# Reading a nanobody interface on 4a-hydroxytetrahydrobiopterin dehydratase

Our target is 4a-hydroxytetrahydrobiopterin dehydratase from Flavobacteriales, or possibly one domain of it. The site we are looking at consists of two helical stretches, where leucines lie among glutamates and lysines, and neighboring loops that offer asparagine, histidine and threonine.

Here is the target: MNDWIIIKNRLVKEFIFKDFMESVKFINQVAEEAELLNHHPTLINTYNKVKVELWTHTVDEITELDYLLKEKIEKINSSLSK

And here is the starting binder, a nanobody: DVQLVESGGGLVQAGGSLRLSCAASGFTSIIIVMYWGRQAPGKGREWVSGIEIDRGSTYYASSVKGRFTISRDNAKNTLYLQMNNLKPEDTALYYCATIEVLYDLPDSHRHYWGQGTQVTVSS

All the structures are predicted, and every effect on binding is computed from them rather than measured. Numbering runs sequentially along each chain, without an antibody scheme. Substitutions are always in the binder, and we compare each mutant with the reference, the best design so far, from which it is made.

## 1. Glycine in place of Ser108

We begin in CDR3 with glycine in place of Ser108, and the mutant ranks about level with the starting design. Serine only brushes the target's Asn38, whereas glycine makes a backbone hydrogen bond to it. Glycine's flexibility may allow that bond, but it brings no clear advantage here, so we keep the reference.

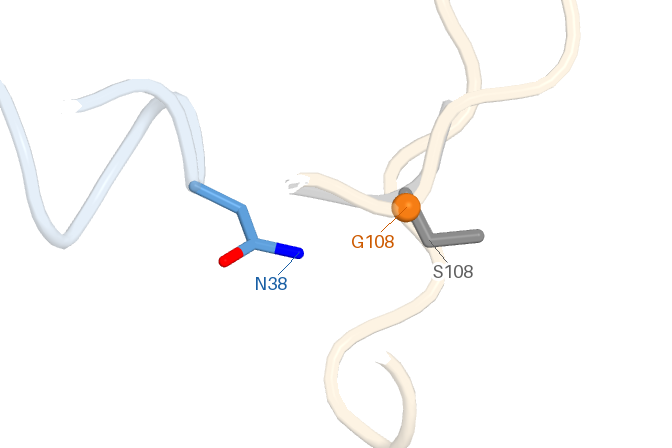
Glycine in place of Ser108 beside target Asn38, with the old side chain in gray, the new residue in orange and the target in blue. The close-ups each come from a single predicted structure, whose polar contacts are dashed; the text counts only contacts that most of the models share.

## 2. Leucine in place of Ser108, serine in place of His109

With leucine in place of Ser108 and serine in place of His109, the nanobody is predicted to bind far more weakly. Ser108 has little contact to lose, but His109 hydrogen-bonds to the target backbone at Leu37 and Asn38 and rests against His39 and Leu65. The mutant cannot be placed reliably on the target. Losing the histidine is a plausible cause, although the bulkier leucine may contribute.

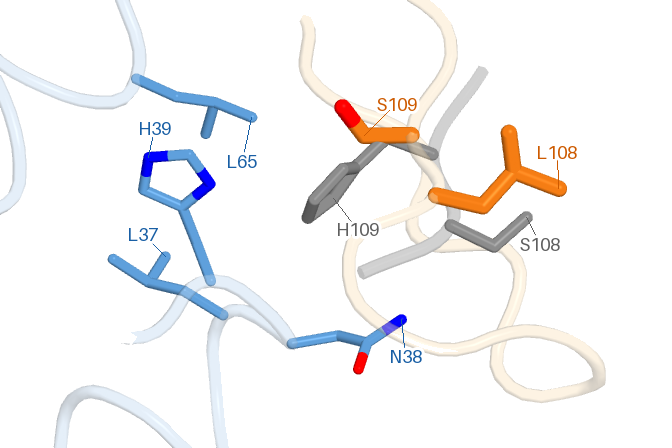
Leucine in place of Ser108 and serine in place of His109, with target Leu37, Asn38, His39 and Leu65.

## 3. Threonine in place of Tyr35

In CDR1, threonine in place of Tyr35 leaves predicted binding essentially unchanged. The tyrosine lies against the target's Glu64 and hydrogen-bonds to it, while the shorter threonine hardly reaches it. The binder's Tyr95 also bonds to that glutamate, which may make the loss tolerable. We retain Tyr35.

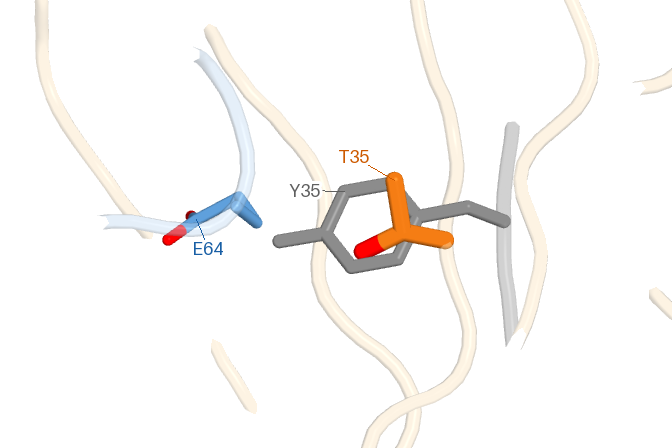
Threonine in place of Tyr35, beside target Glu64.

## 4. Glutamine in place of Pro106, serine in place of His109

Back in CDR3, glutamine in place of Pro106 with serine in place of His109 is disfavored by the calculation. Proline only grazes the target's Asn38, and the mutant has no dependable binding geometry to inspect. Both mutants carrying Ser109 fall behind, which suggests that the histidine's hydrogen bonds and ring contacts matter, though neither tests it alone.

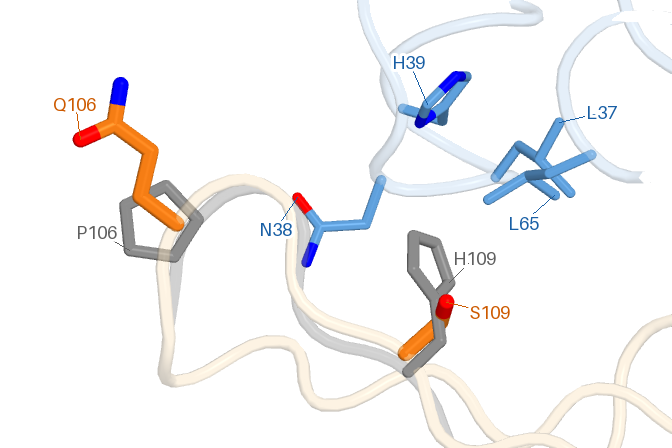
Glutamine in place of Pro106 and serine in place of His109, with target Leu37, Asn38, His39 and Leu65.

## 5. Arginine in place of Tyr103, glutamate in place of His111

Now take arginine in place of Tyr103 and glutamate in place of His111, both in CDR3: the mutant ranks about the same. Tyrosine leans on the target's Leu36 and bonds to its backbone; arginine bonds to the backbone of both Glu35 and Leu36. The binder's Asp107 also gains a hydrogen bond to target His57. Position 111, however, trades contact with target Leu65 for a negative charge near Glu64. Gains and costs may cancel, and the pair is set aside.

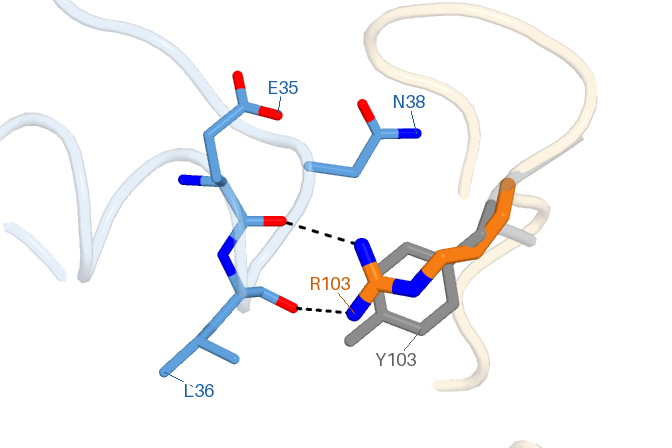
Arginine in place of Tyr103, with target Glu35, Leu36 and Asn38.

## 6. Lysine in place of Asp107

Lysine in place of Asp107 is predicted to bind worse. This CDR3 aspartate hydrogen-bonds to the side chain and backbone of the target's His40, and its own backbone bonds to Asn38. With lysine, the prediction settles on no trustworthy arrangement. We can infer that a long, positive side chain suits this loop less well than a short hydrogen-bond acceptor.

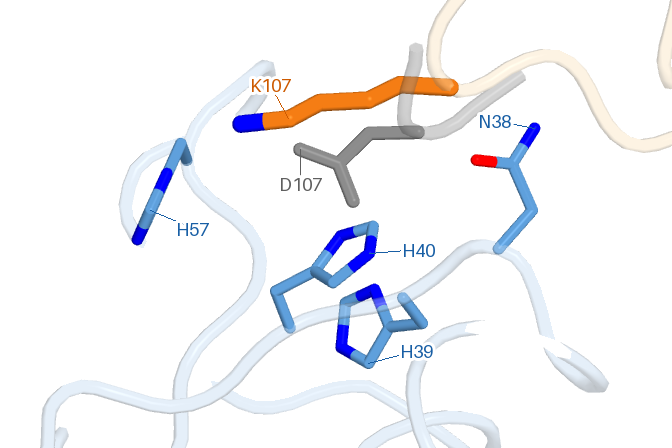
Lysine in place of Asp107, with target Asn38, His39, His40 and His57.

## 7. Tyrosine in place of His111

Tyrosine in place of His111 is computed to be roughly neutral. Histidine sits against the target's Leu65, whereas tyrosine makes only glancing contact with Thr63 and Leu65. This end of CDR3 seems fairly tolerant, and the starting design remains our reference.

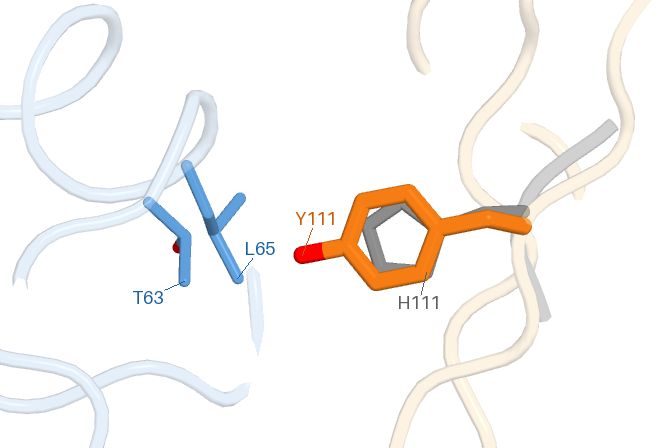
Tyrosine in place of His111, near target Thr63 and Leu65.

## 8. Aspartate in place of Glu52

Moving to CDR2, the mutant with aspartate in place of Glu52 is predicted to bind more tightly. Glutamate forms a salt bridge with the target's Lys72, but it also comes close to the negative Glu33. Aspartate, one methylene shorter, keeps the bridge without that close approach. Reduced repulsion probably explains the gain, even though the binder's Ile99 and His111 ease away from target Leu65. This mutant becomes the reference.

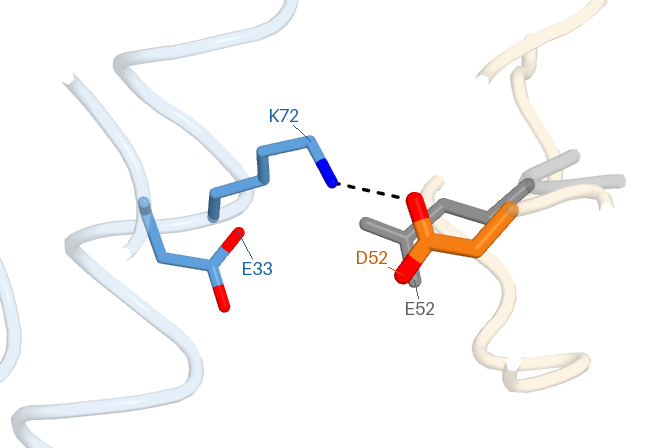
Aspartate in place of Glu52, with target Glu33 and Lys72.

## 9. Tyrosine in place of Arg55, serine in place of Leu102

Combining tyrosine in place of Arg55 in CDR2 with serine in place of Leu102 in CDR3 ranks far worse. In the reference, Arg55 forms a salt bridge with the target's Glu33, despite lying near the positive Lys72, and the backbone of Leu102 bonds to target Asn38. The mutant's placement is too uncertain to read. Tyrosine cannot replace the salt bridge, but we cannot separate that loss from an effect of serine on the loop.

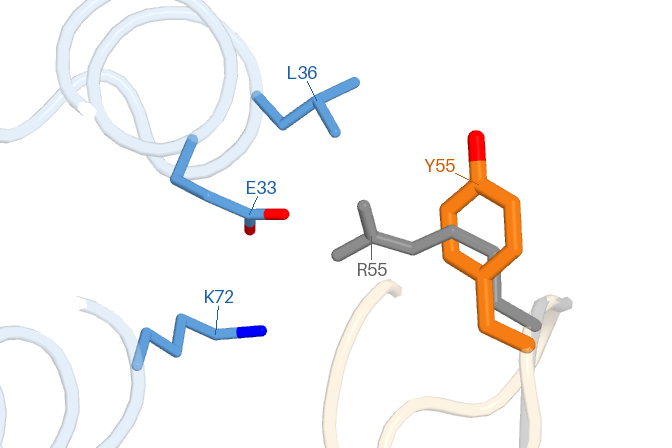
Tyrosine in place of Arg55, with target Glu33, Leu36 and Lys72.

## 10. Tryptophan in place of Tyr59, serine in place of Asp107

Tryptophan in place of Tyr59, together with serine in place of Asp107, is strongly disfavored by the calculation. In CDR2, the larger ring keeps tyrosine's contacts with the target's Glu71, Lys72 and Lys75 and adds Leu68. Serine preserves the backbone bond to target Asn38 but loses the bonds to His40, and the framework's Trp47 loses contact with target Glu64. Either substitution could be responsible; the extra contact at position 59 does not rescue the pair.

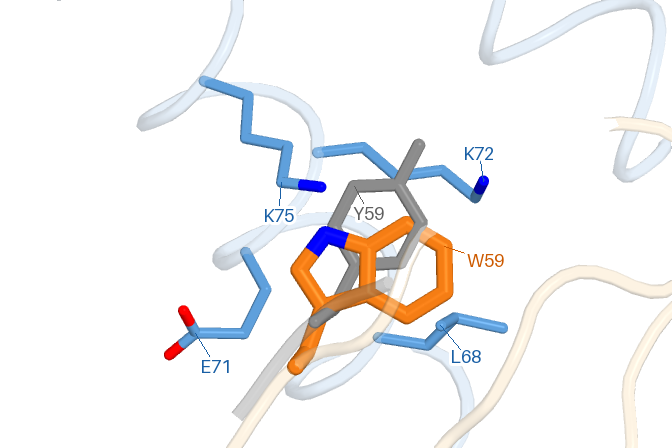
Tryptophan in place of Tyr59, with target Leu68, Glu71, Lys72 and Lys75.

## 11. Phenylalanine in place of Ile99, glycine in place of Ser108

With phenylalanine in place of Ile99 and glycine in place of Ser108, both in CDR3, the nanobody is predicted to bind better. Isoleucine scarcely reaches the target's Leu65, while phenylalanine spans Leu37, Leu65 and Leu68. Glycine again bonds through its backbone to target Asn38, though the binder's Val101 and Tyr103 give up some contact. Since glycine alone is neutral in the starting design, fuller coverage of the leucine patch is the likelier explanation. We carry both substitutions forward.

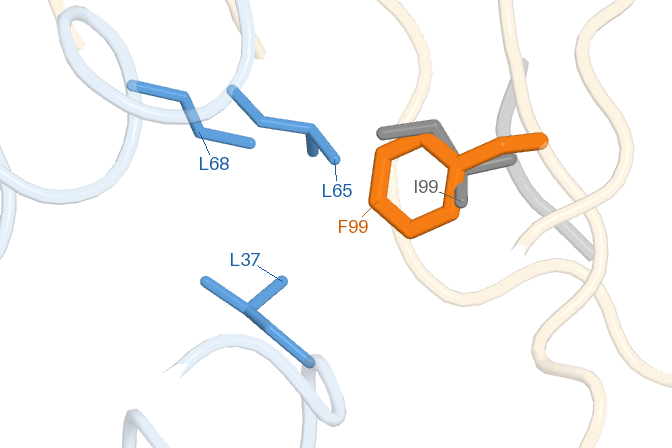
Phenylalanine in place of Ile99, with target Leu37, Leu65 and Leu68.

## 12. Aspartate in place of Tyr59, asparagine in place of Tyr103

Aspartate in place of Tyr59 with asparagine in place of Tyr103 is computed to be unfavorable. Aspartate keeps the same helical neighbors and even adds salt bridges to the target's Lys72 and Lys75. Asparagine loses tyrosine's light contact with target Leu36 and Asn38, and the binder's Phe99 slips off target Leu37. Exposed salt bridges may not repay the loss of aromatic surface, but neither substitution is isolated.

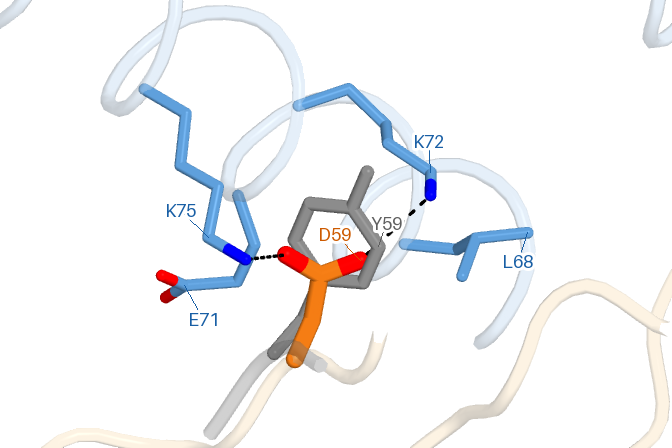
Aspartate in place of Tyr59, with target Leu68, Glu71, Lys72 and Lys75.

## 13. Glycine in place of Ile30, arginine in place of Tyr103

Glycine in place of Ile30 with arginine in place of Tyr103 is favored by the calculation, and both enter the reference. Where tyrosine only skims the target, arginine lies against Leu36 and hydrogen-bonds to the backbone of Glu35 and Leu36. Carbonyls near a helix end are natural partners for arginine. Position 30, in CDR1, has no lasting contact before or after, but an indirect contribution remains possible.

Elsewhere, the binder's Val101 regains target Leu37 as Ile32 loses it, and Asp107 and Gly108 lose hydrogen bonds to the target loop. The contacts therefore explain this result only in part.

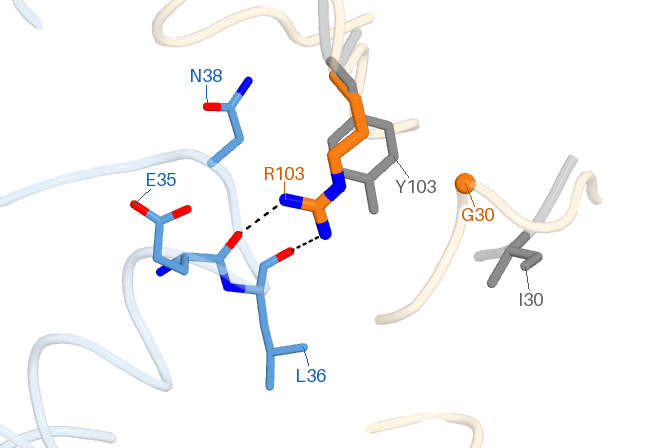
Arginine in place of Tyr103 and glycine in place of Ile30, with target Glu35, Leu36 and Asn38.

## 14. Serine in place of Asp107, phenylalanine in place of His109

Put serine in place of Asp107 and phenylalanine in place of His109, and the mutant is predicted to bind much more weakly. Position 107 makes only light contacts with either residue. Phenylalanine keeps the target's Leu65 and reaches Thr56, but it lacks the ring nitrogens needed to bond to the backbone of Leu37 and Asn38. That suggests a ring alone is insufficient at 109, although serine may share the blame.

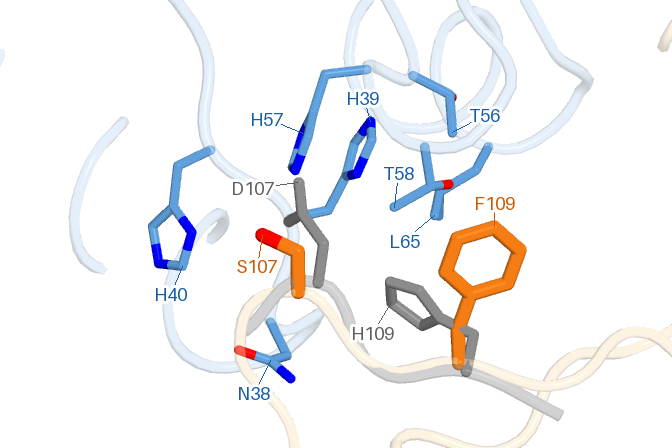
Serine in place of Asp107 and phenylalanine in place of His109, with target residues including Asn38, His40, Thr56 and Leu65.

## 15. Tryptophan in place of Val33, leucine in place of Pro106

The mutant with tryptophan in place of Val33 and leucine in place of Pro106 ranks far worse. In CDR1, valine nestles against the target's Leu68; tryptophan meets Leu37 and Lys72 instead. Position 106 stays in marginal contact with target Asn38. The large indole may fit poorly in valine's space, or removing proline may loosen CDR3.

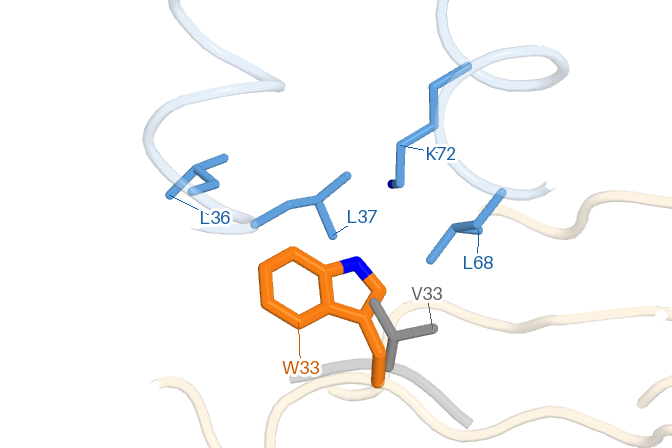
Tryptophan in place of Val33, with target Leu36, Leu37, Leu68 and Lys72.

## 16. Valine in place of Phe99, tryptophan in place of His109

Valine in place of Phe99 plus tryptophan in place of His109 is computed to be highly unfavorable. Valine retains the target's Leu65 but gives up Leu37 and Leu68. Tryptophan, like phenylalanine at 109, contacts target Thr56 and Leu65 without histidine's bonds to the backbone. Both losses plausibly matter, and restored hydrogen bonds from the binder's Asp107 and Gly108 do not compensate.

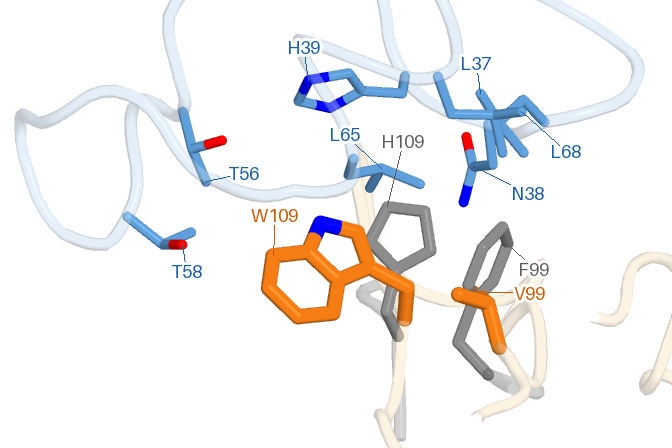
Valine in place of Phe99 and tryptophan in place of His109, with target residues including Leu37, Asn38, Thr56, Leu65 and Leu68.

## 17. Lysine in place of Tyr59, lysine in place of Arg103

With lysine in place of both Tyr59 and Arg103, the nanobody is predicted to bind far worse. Tyr59 hydrogen-bonds to the target's Lys72, whereas lysine sets a positive charge beside Lys72 and Lys75. At 103, lysine keeps the bond to the backbone of target Glu35 but lets go of Leu36. The binder's Arg55 also loses its salt bridge to target Glu33. Repulsion and lost contacts may both contribute.

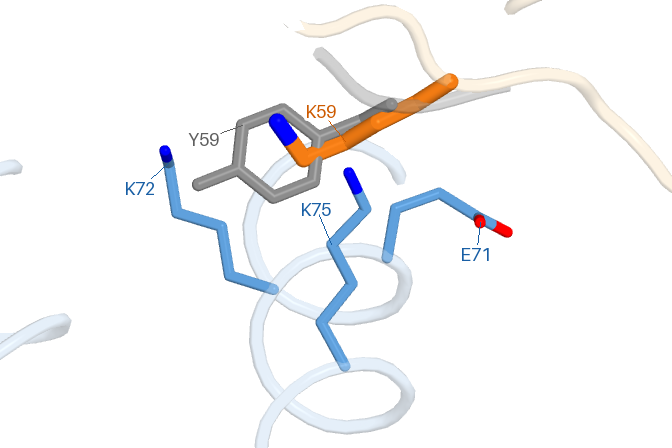
Lysine in place of Tyr59, with target Glu71, Lys72 and Lys75.

## 18. Asparagine in place of Asp54

Asparagine in place of Asp54 makes no appreciable difference to the ranking. Neither residue at this CDR2 position maintains contact with the target, which probably explains why removing the charge matters so little. The reference keeps its aspartate.

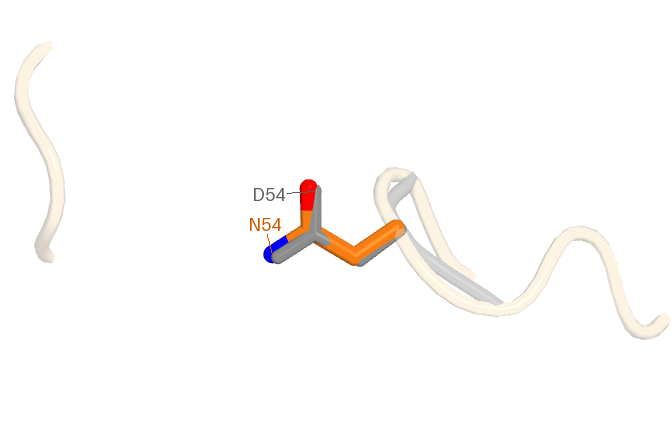
Asparagine in place of Asp54, with no target residue near enough to be drawn.

## 19. Histidine in place of Leu102, leucine in place of Asp107

Histidine in place of Leu102 with leucine in place of Asp107 ranks worse. Position 102 loses its backbone hydrogen bond to the target's Asn38. At 107, aspartate's light contacts with the polar loops give way to leucine resting on the target's Thr58. The framework's Arg45 also loses a salt bridge to target Glu64. The new nonpolar contact seems a poor exchange for these polar ones, and the reference stands.

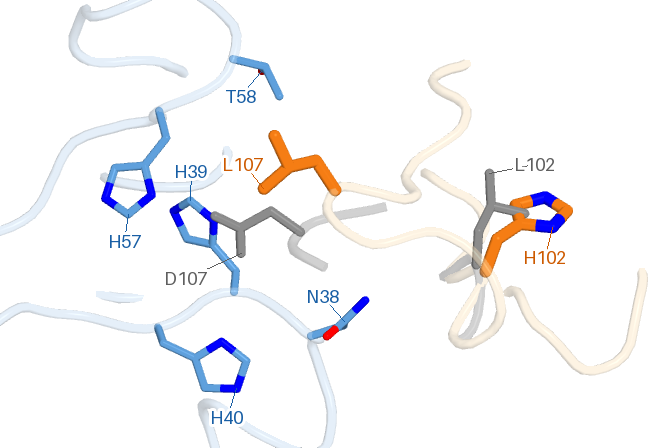
Histidine in place of Leu102 and leucine in place of Asp107, with target Asn38, His39, His40, His57 and Thr58.

## What this target wants from a binder

The best design in the series is mutant 13: DVQLVESGGGLVQAGGSLRLSCAASGFTSGIIVMYWGRQAPGKGREWVSGIDIDRGSTYYASSVKGRFTISRDNAKNTLYLQMNNLKPEDTALYYCATFEVLRDLPDGHRHYWGQGTQVTVSS

It carries glycine in place of Ile30, aspartate in place of Glu52, phenylalanine in place of Ile99, arginine in place of Tyr103 and glycine in place of Ser108. It ranks far better than the start, and its interface is predicted with confidence.

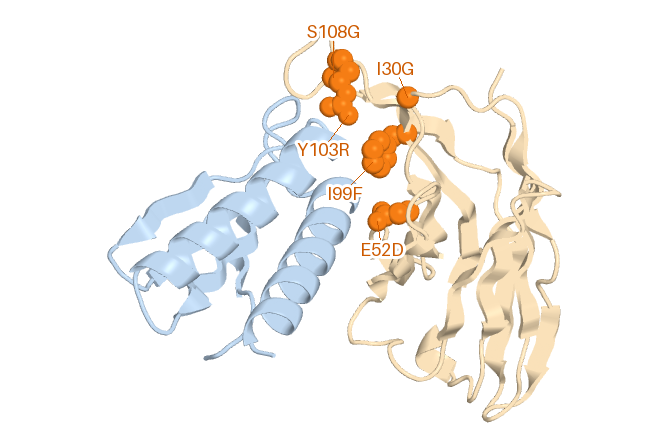
The whole final complex, with the target in pale blue, the binder in pale orange and the side chains that differ from the start as orange spheres.

The predictions favor hydrophobic cover for the target's Leu37, Leu65 and Leu68, supplied by the binder's aromatic Phe99, compact Val33 and Val101, and framework Trp47. Around that patch, they favor well-placed charges: a short acid at binder position 52 for target Lys72, and Arg55 for target Glu33. The binder's Tyr59 lies along target Glu71, Lys72 and Lys75, while its Tyr35, Arg45 and Tyr95 surround target Glu64.

They also favor hydrogen bonds to the target backbone from Glu35 to Asn38, made by the binder's Arg103 and His109, while the backbone of Leu102 and Leu105 engages target Asn38. Every mutant that replaces His109 or Asp107 ranks lower, even though Asp107 makes only light contact in the final model. Binder positions 35, 54 and 111 appear more forgiving.

The calculations argue against lysine at binder positions 59 or 107, great bulk at 33, a small side chain at 99, and residues at 109 that give up histidine's hydrogen bonds. Apart from lysine at 107, these warnings come from paired substitutions, so we should hold them as inferences about what this surface prefers.